# Editing a minibinder against a cyanobacterial Bro-N domain-containing protein

The target is a Bro-N domain-containing protein from Cyanobacteriota, possibly just one domain of it. Its site consists of two helical stretches and the loop between them.

Target sequence: MLNIVFYPANGELSYSVDVSEEIYQWLAKSEFSKIGKSVLRKMEIDGETEKLFLVKLGKDTRKKFKNFFRDVITQESDQVLTQLGDSPSKQEYQQATYRLKILQELRKCIENQDYLYLQRC

Starting 69-residue minibinder: SKEEEELIKLLETAMAMAKELGDDDIYTLAESFLLNVKNIKEKEYKERFIEKAIRQAKILIRLLEEEAQ

In silico complex, binder last:
């Protein structure tokens, strides 16, 4: 299990989105990896200073992430709709929505203005 | 369009029911269909999506009604 982590201001609680290795690698090969610049930064975590490679979520960078997630969620929902038949079981819904749940959680974190930095690698 | 308005109403209904019942899977799917219908630009593709999504939205609501029982 790999993580994409969102950081608010120093000293505030970060939020980690758990992603499968498959989804992490897919994001790494997508436009997601090209948005913004991952820069080494000092962050205070649990009273200790850590050096982390973070992308600053400025207005322009956040807008690019928002557009990326909107586009991939749209594509994924259409694929799920094609994959589901006329009488899907509950398990089929759970399996079909797995990726969408992760993508939607990431989109909502991007839209949360309290998060100032993103760690993707 | 009339069909787009029907779909949006169905999806909003499904989302409200799913939220009340705590069904995150159906909530996420309905939310994603709503985002998709608002984001599709190509007319023929949008019309095909709407037709299929209306059928699925009705299925989602039926499943949620069964969960509520």
């Amino acid at each position: 299990m790999l993580n994409i982590v969102f950081y608010p201001a120093n000293g505030e609680l970060s939020y980690s989105v758990d992603v499968s290795e498959e989804i992490y690698q897919w994001l790494a090969k997508s436009e997601f990896s090209k948005i913004g610049k991952s820069v080494l930064r000092k962050m205070e975590i649990d009273g200790e200073t850590e050096k982390l490679f973070l992308v600053k979520l400025g207005k322009d960078t956040r807008k690019k992430f928002k557009n990326f997630f909107r586009d991939v969620i749209t594509q994924e929902s259409d694929q799920v709709l094609t994959q589901l038949g006329d009488s899907p079981s509950k398990q089929e819904y759970q399996q079909a929505t797995y990726r969408l749940k992760i993508l939607q959680e990431l989109r909502k974190c991007i839209e949360n203005q309290d998060y100032l930095y993103l760690q993707r690698c | 369009s009339k069909e787009e308005e029907e779909l949006i109403k169905l999806l909003e209904t499904a989302m409200a029911m799913a939220k009340e019942l705590g069904d995150d899977d159906i909530y996420t799917l309905a939310e994603s269909f709503l985002l998709n219908v608002k984001n599709i630009k190509e007319k023929e593709y949008k019309e095909r999506f709407i037709e299929k999504a209306i059928r699925q939205a009705k299925i989602l609501i039926r499943l949620l009604e069964e969960e509520a029982q």

The binder meets the site mainly through its second and third helices. Below, residues numbered 70 or higher are the target's, and the rest are the binder's. All structures, and every gain, loss or tie, are computational estimates rather than measurements. Each variant is built on, and compared with, the best design so far, called the baseline.

## 1. N39->W

The interaction between the target and the N39->W variant is predicted to benefit. On helix 2, asparagine rests against target R70 and hydrogen-bonds to T74. Tryptophan gives up that bond but spreads across R70, I73 and R107, while binder N36 picks up a bond to T74. The broader packing plausibly helps in this setting, and the variant becomes the baseline.

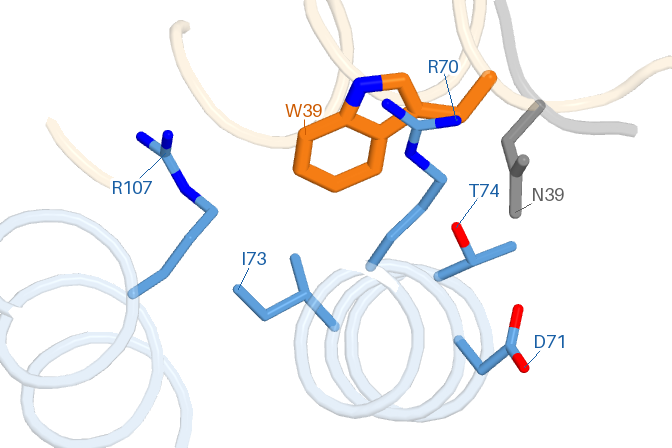
N39->W, with the old side chain gray, the new one orange, and target R70, D71, I73, T74 and R107 blue. Dashes in these pictures mark polar contacts in a single prediction; a bond that most other predictions lack is treated as absent in the text.

## 2. E31->S + L63->R

If E31->S + L63->R is introduced, predicted binding improves. Serine drops the glutamate's salt bridge to target K108 and finds no lasting partner. On helix 3, arginine keeps the leucine's contact with Y93 and also hydrogen-bonds to the loop backbone at P88. That reach may help, although the two effects cannot be separated. Both edits carry forward.

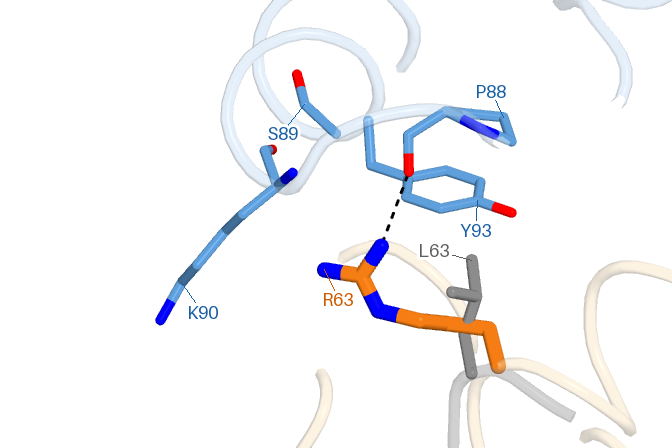
L63->R beside target P88, S89, K90 and Y93.

## 3. D25->Q + Y45->L

One would expect the D25->Q + Y45->L variant to bind far more weakly than the baseline. Neutral glutamine still touches target Q94 but loses the aspartate's Y93 packing, T97 hydrogen bond and K101 salt bridge. Leucine, shorter than tyrosine and without its hydroxyl, lets go of T74 and D78. Either loss could be responsible, and neither edit is kept.

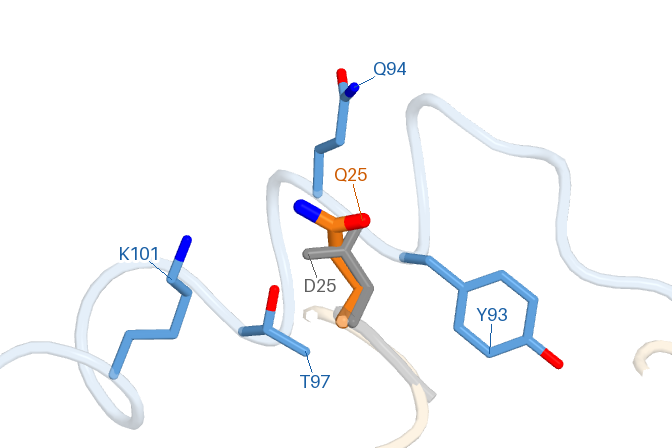
D25->Q with target Y93, Q94, T97 and K101.

## 4. L35->F + N36->A

Set against the baseline, the L35->F + N36->A variant has about the same modelled affinity. Where leucine only grazes the target, phenylalanine lies against R70, I73 and R107, but binder W39 loses I73 and R107. Alanine stays against T74 without the asparagine's bonds to T74 and S77. The gains and losses seem to cancel, so the baseline stands.

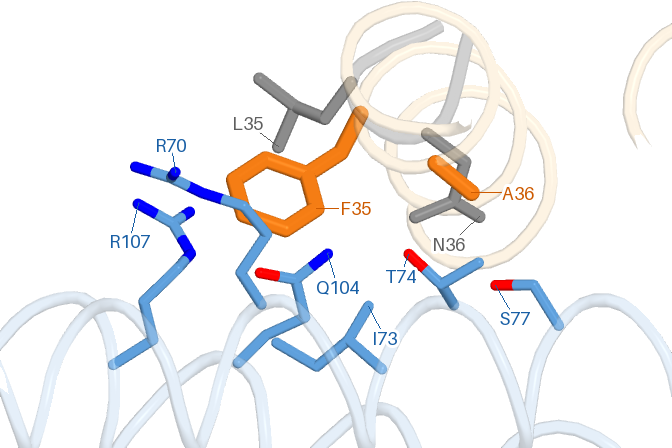
L35->F + N36->A among target R70, I73, T74, S77, Q104 and R107.

## 5. N36->R + F49->Q

When N36->R + F49->Q enters the baseline, computed binding is greatly weakened. Arginine trades hydrogen bonds with target T74 and S77 for wider packing and a salt bridge to D78. Glutamine abandons the ring's contacts with S77, D78 and L81, and the binder shifts. Lost nonpolar packing, crowding at position 36, or both may be the cause. The pair is dropped.

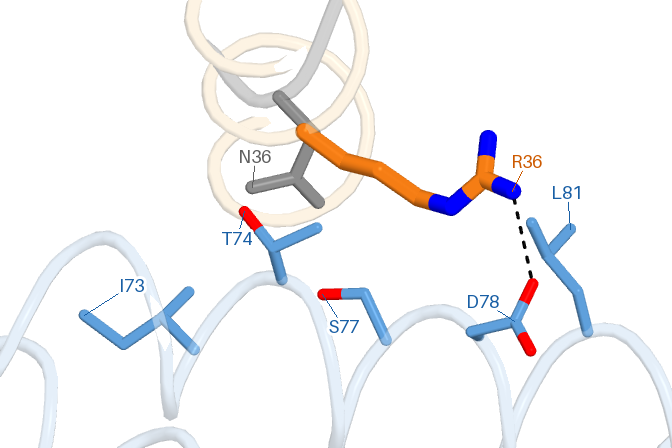
N36->R facing target I73, T74, S77, D78 and L81.

## 6. S32->I + I40->Y

With S32->I + I40->Y, the predicted interaction suffers badly. Isoleucine at 32 still meets target L100 and Q104 but cannot make the serine's hydrogen bond to Q104. In the binder's loop, tyrosine touches T74 as I40 does, while binder Y45 loses its bond to D78. Added bulk may disturb these polar contacts, and the baseline remains.

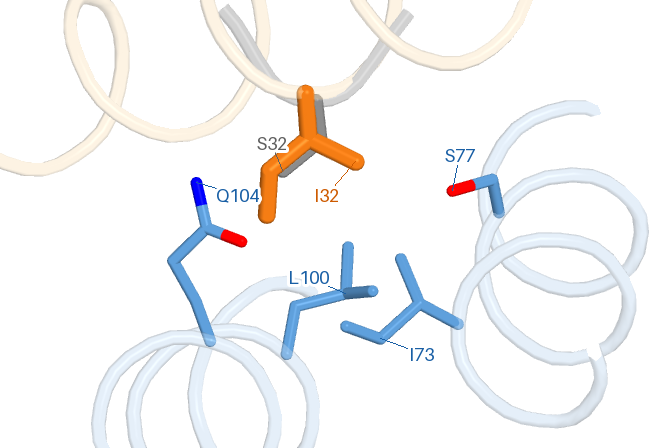
S32->I near target I73, S77, L100 and Q104.

## 7. A53->Y

Put A53->Y into the binder, and binding is expected to weaken sharply. The helix 3 alanine only brushes target L81, whereas tyrosine presses against it and hydrogen-bonds to D78. However, binder N36 switches its bond from S77 to D78, and W39 loses I73 and R107. The ring apparently gains contacts at its neighbours' expense, so alanine stays.

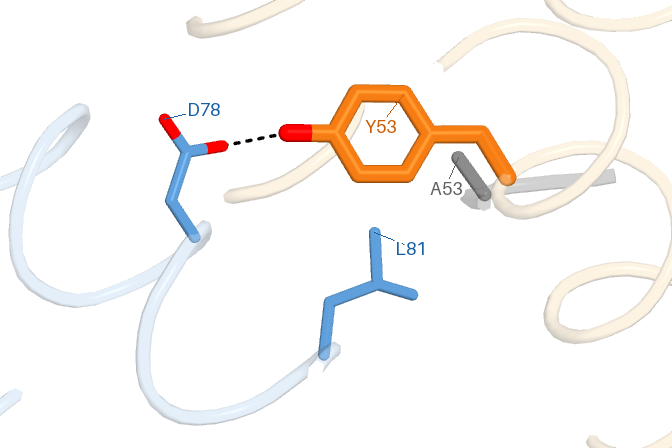
A53->Y next to target D78 and L81.

## 8. Y45->R + K52->N

One would expect much weaker binding from Y45->R + K52->N. Arginine forms a salt bridge with target D78 but lacks the tyrosine's packing against T74 and D78. The short asparagine loses the lysine's own bridge to D78 and most of its L81 contact, and binder F49 leaves S77 and D78. Relocating the charge seems a poor return for that packing, and both edits are discarded.

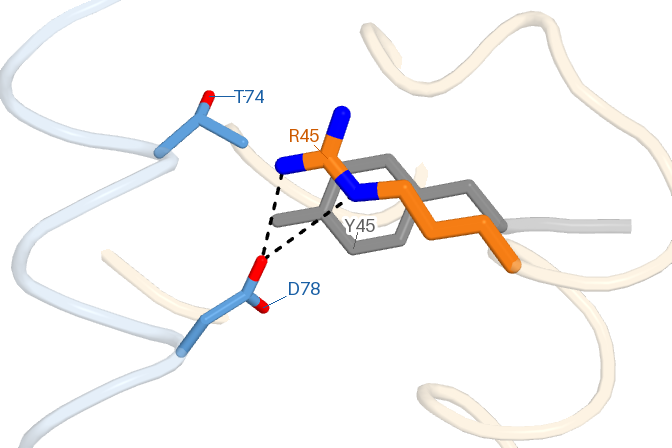
Y45->R with target T74 and D78.

## 9. L29->F

Between the L29->F variant and the baseline, the variant is predicted to bind far more weakly. Leucine sits against target Y93 and T97, and phenylalanine adds V80 and L84. Yet binder D25 loses its Y93 contact and T97 bond, and F49 loses S77. The ring is probably too large for this spot, so leucine is retained.

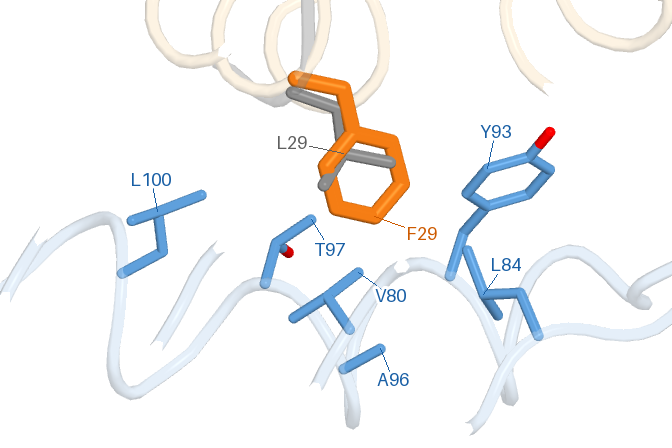
L29->F among target V80, L84, Y93, A96, T97 and L100.

## 10. Q56->R + L60->Q

When Q56->R + L60->Q is introduced, modelled binding is essentially unchanged. Arginine preserves the packing against target L81 and L84 and adds hydrogen bonds to the backbone of L84 and G85. Glutamine at 60 largely surrenders the leucine's contact with Y93. One change may offset the other, and neither carries forward.

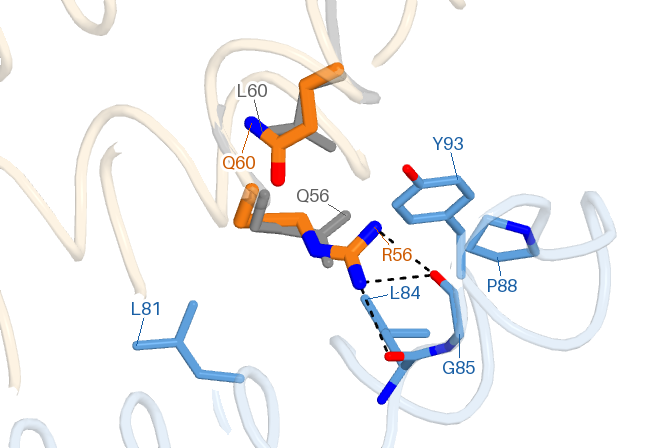
Q56->R + L60->Q beside target L81, L84, G85, P88 and Y93.

## 11. A53->F + Q56->L

The computed interaction suffers heavily in the A53->F + Q56->L variant. Phenylalanine makes fuller contact with target L81 than alanine does, while leucine keeps L81 but loses L84. Binder Y45 and F49 also shed contacts. The resemblance to A53->Y suggests that a ring fits poorly at 53, though Q56->L may contribute. The baseline holds.

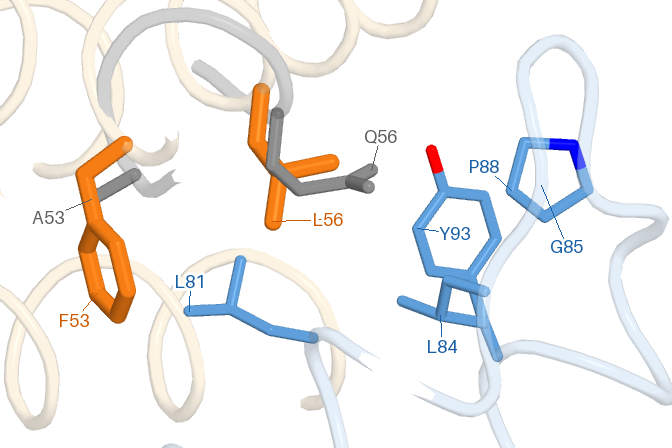
A53->F + Q56->L near target L81, L84, G85, P88 and Y93.

## 12. N36->A + W39->N

If the binder takes N36->A + W39->N, binding is predicted to improve. Alanine again keeps target T74 while giving up hydrogen bonds. The restored N39 loses the tryptophan's I73 and R107 contacts but bonds to D71, T74 and the R70 backbone, and the backbone of binder S32 now bonds to S77. Since tryptophan fares better in variant 1, the preference at 39 seems to depend on its surroundings, perhaps on the room alanine leaves. This is the new baseline.

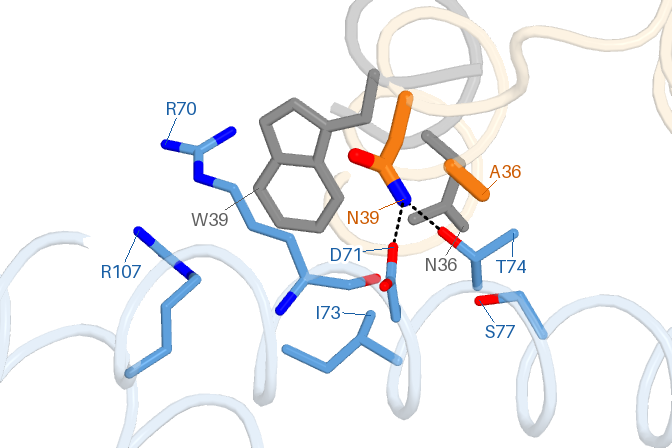
N36->A + W39->N with target R70, D71, I73, T74, S77 and R107.

## 13. D25->V + A36->Q

The D25->V + A36->Q variant would be expected to bind much less tightly than the baseline. Valine lies against target Y93, Q94 and T97 but cannot reproduce the aspartate's polar links to T97 and K101. Glutamine, like alanine, only contacts T74, while binder N39 loses its bond to the R70 backbone. Lost polarity or added bulk could explain the drop, and neither edit stays.

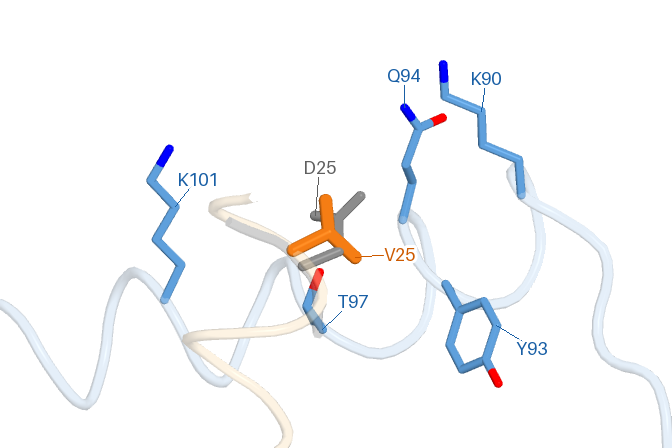
D25->V facing target K90, Y93, Q94, T97 and K101.

## 14. R63->E

Compare the R63->E variant with the baseline, and their predicted binding is about equal. Glutamate keeps the contact with target Y93 but loses the bond to the P88 backbone, while binder R62 gains one to the D86 backbone. Neither the positive charge at 63 nor its bond looks essential. Arginine remains in the baseline.

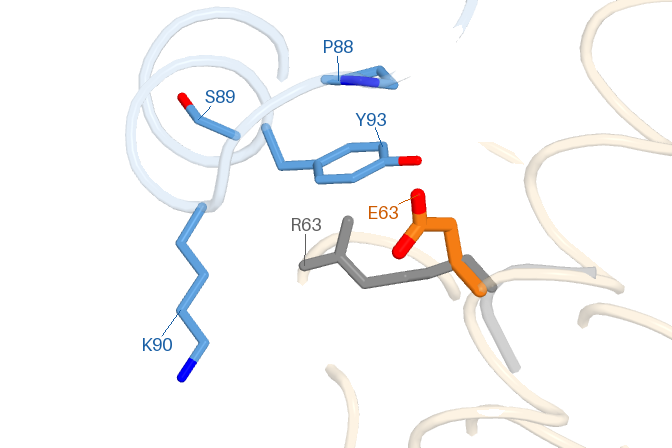
R63->E beside target P88, S89, K90 and Y93.

## 15. D25->Y + A36->S

Introducing D25->Y + A36->S leaves computed binding essentially unchanged. Tyrosine rests against target Q94 and T97 without the aspartate's hydrogen bond or salt bridge, though binder D24 now pairs with K101. Serine keeps T74 and adds a bond to S77. D25 is therefore replaceable here, perhaps because the ring or the serine compensates. The pair is not adopted.

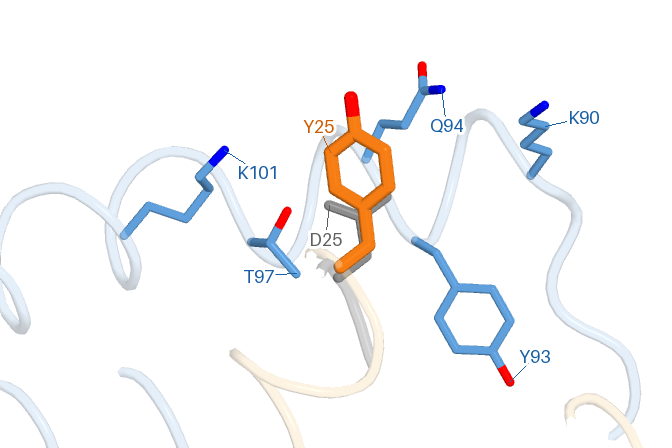
D25->Y with target K90, Y93, Q94, T97 and K101.

## 16. F33->I

The modelled interaction is largely unaffected by F33->I. Phenylalanine spans target S77, V80 and L81, whereas isoleucine reaches only L81. Binder L29 takes over V80, which may be why a smaller hydrophobic side chain suffices. The baseline keeps F33.

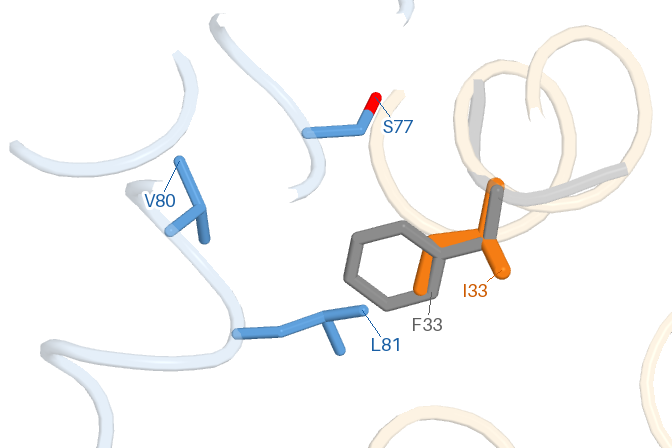
F33->I against target S77, V80 and L81.

## The best design and what the target wants

Variant 12 is the best overall, with a confidently modelled interface and far better predicted binding than the start. Its net edits are E31->S + N36->A + L63->R.

Final sequence: SKEEEELIKLLETAMAMAKELGDDDIYTLASSFLLAVKNIKEKEYKERFIEKAIRQAKILIRRLEEEAQ

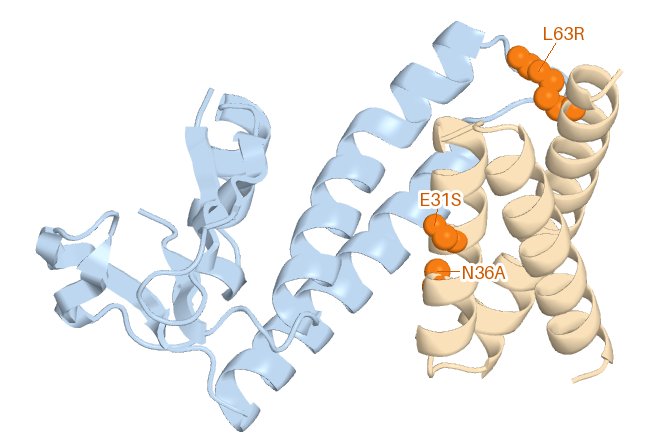
The final complex, with the target pale blue, the binder pale orange and side chains that differ from the start as orange spheres.

Along binder helix 2, the predictions favor a small residue at 36, against target T74, paired with an asparagine at 39 that bonds to R70, D71 and T74. They favor leucine over phenylalanine at 29 and accept either phenylalanine or isoleucine at 33. Paired edits support keeping the small, polar S32 opposite Q104, and D25 opposite T97 and K101, although tyrosine at 25 is tolerated alongside S36.

On helix 3, they favor aromatic Y45 and F49 and positively charged K52 around target D78 and L81, again on paired evidence, with a small A53 beside them. Position 63 accepts a long side chain of either charge against Y93.

The predictions argue against rings at 29 or 53 and, less certainly, against long side chains at 36 or stripping the packing from D78 and L81. A new contact is best judged together with what its neighbours lose.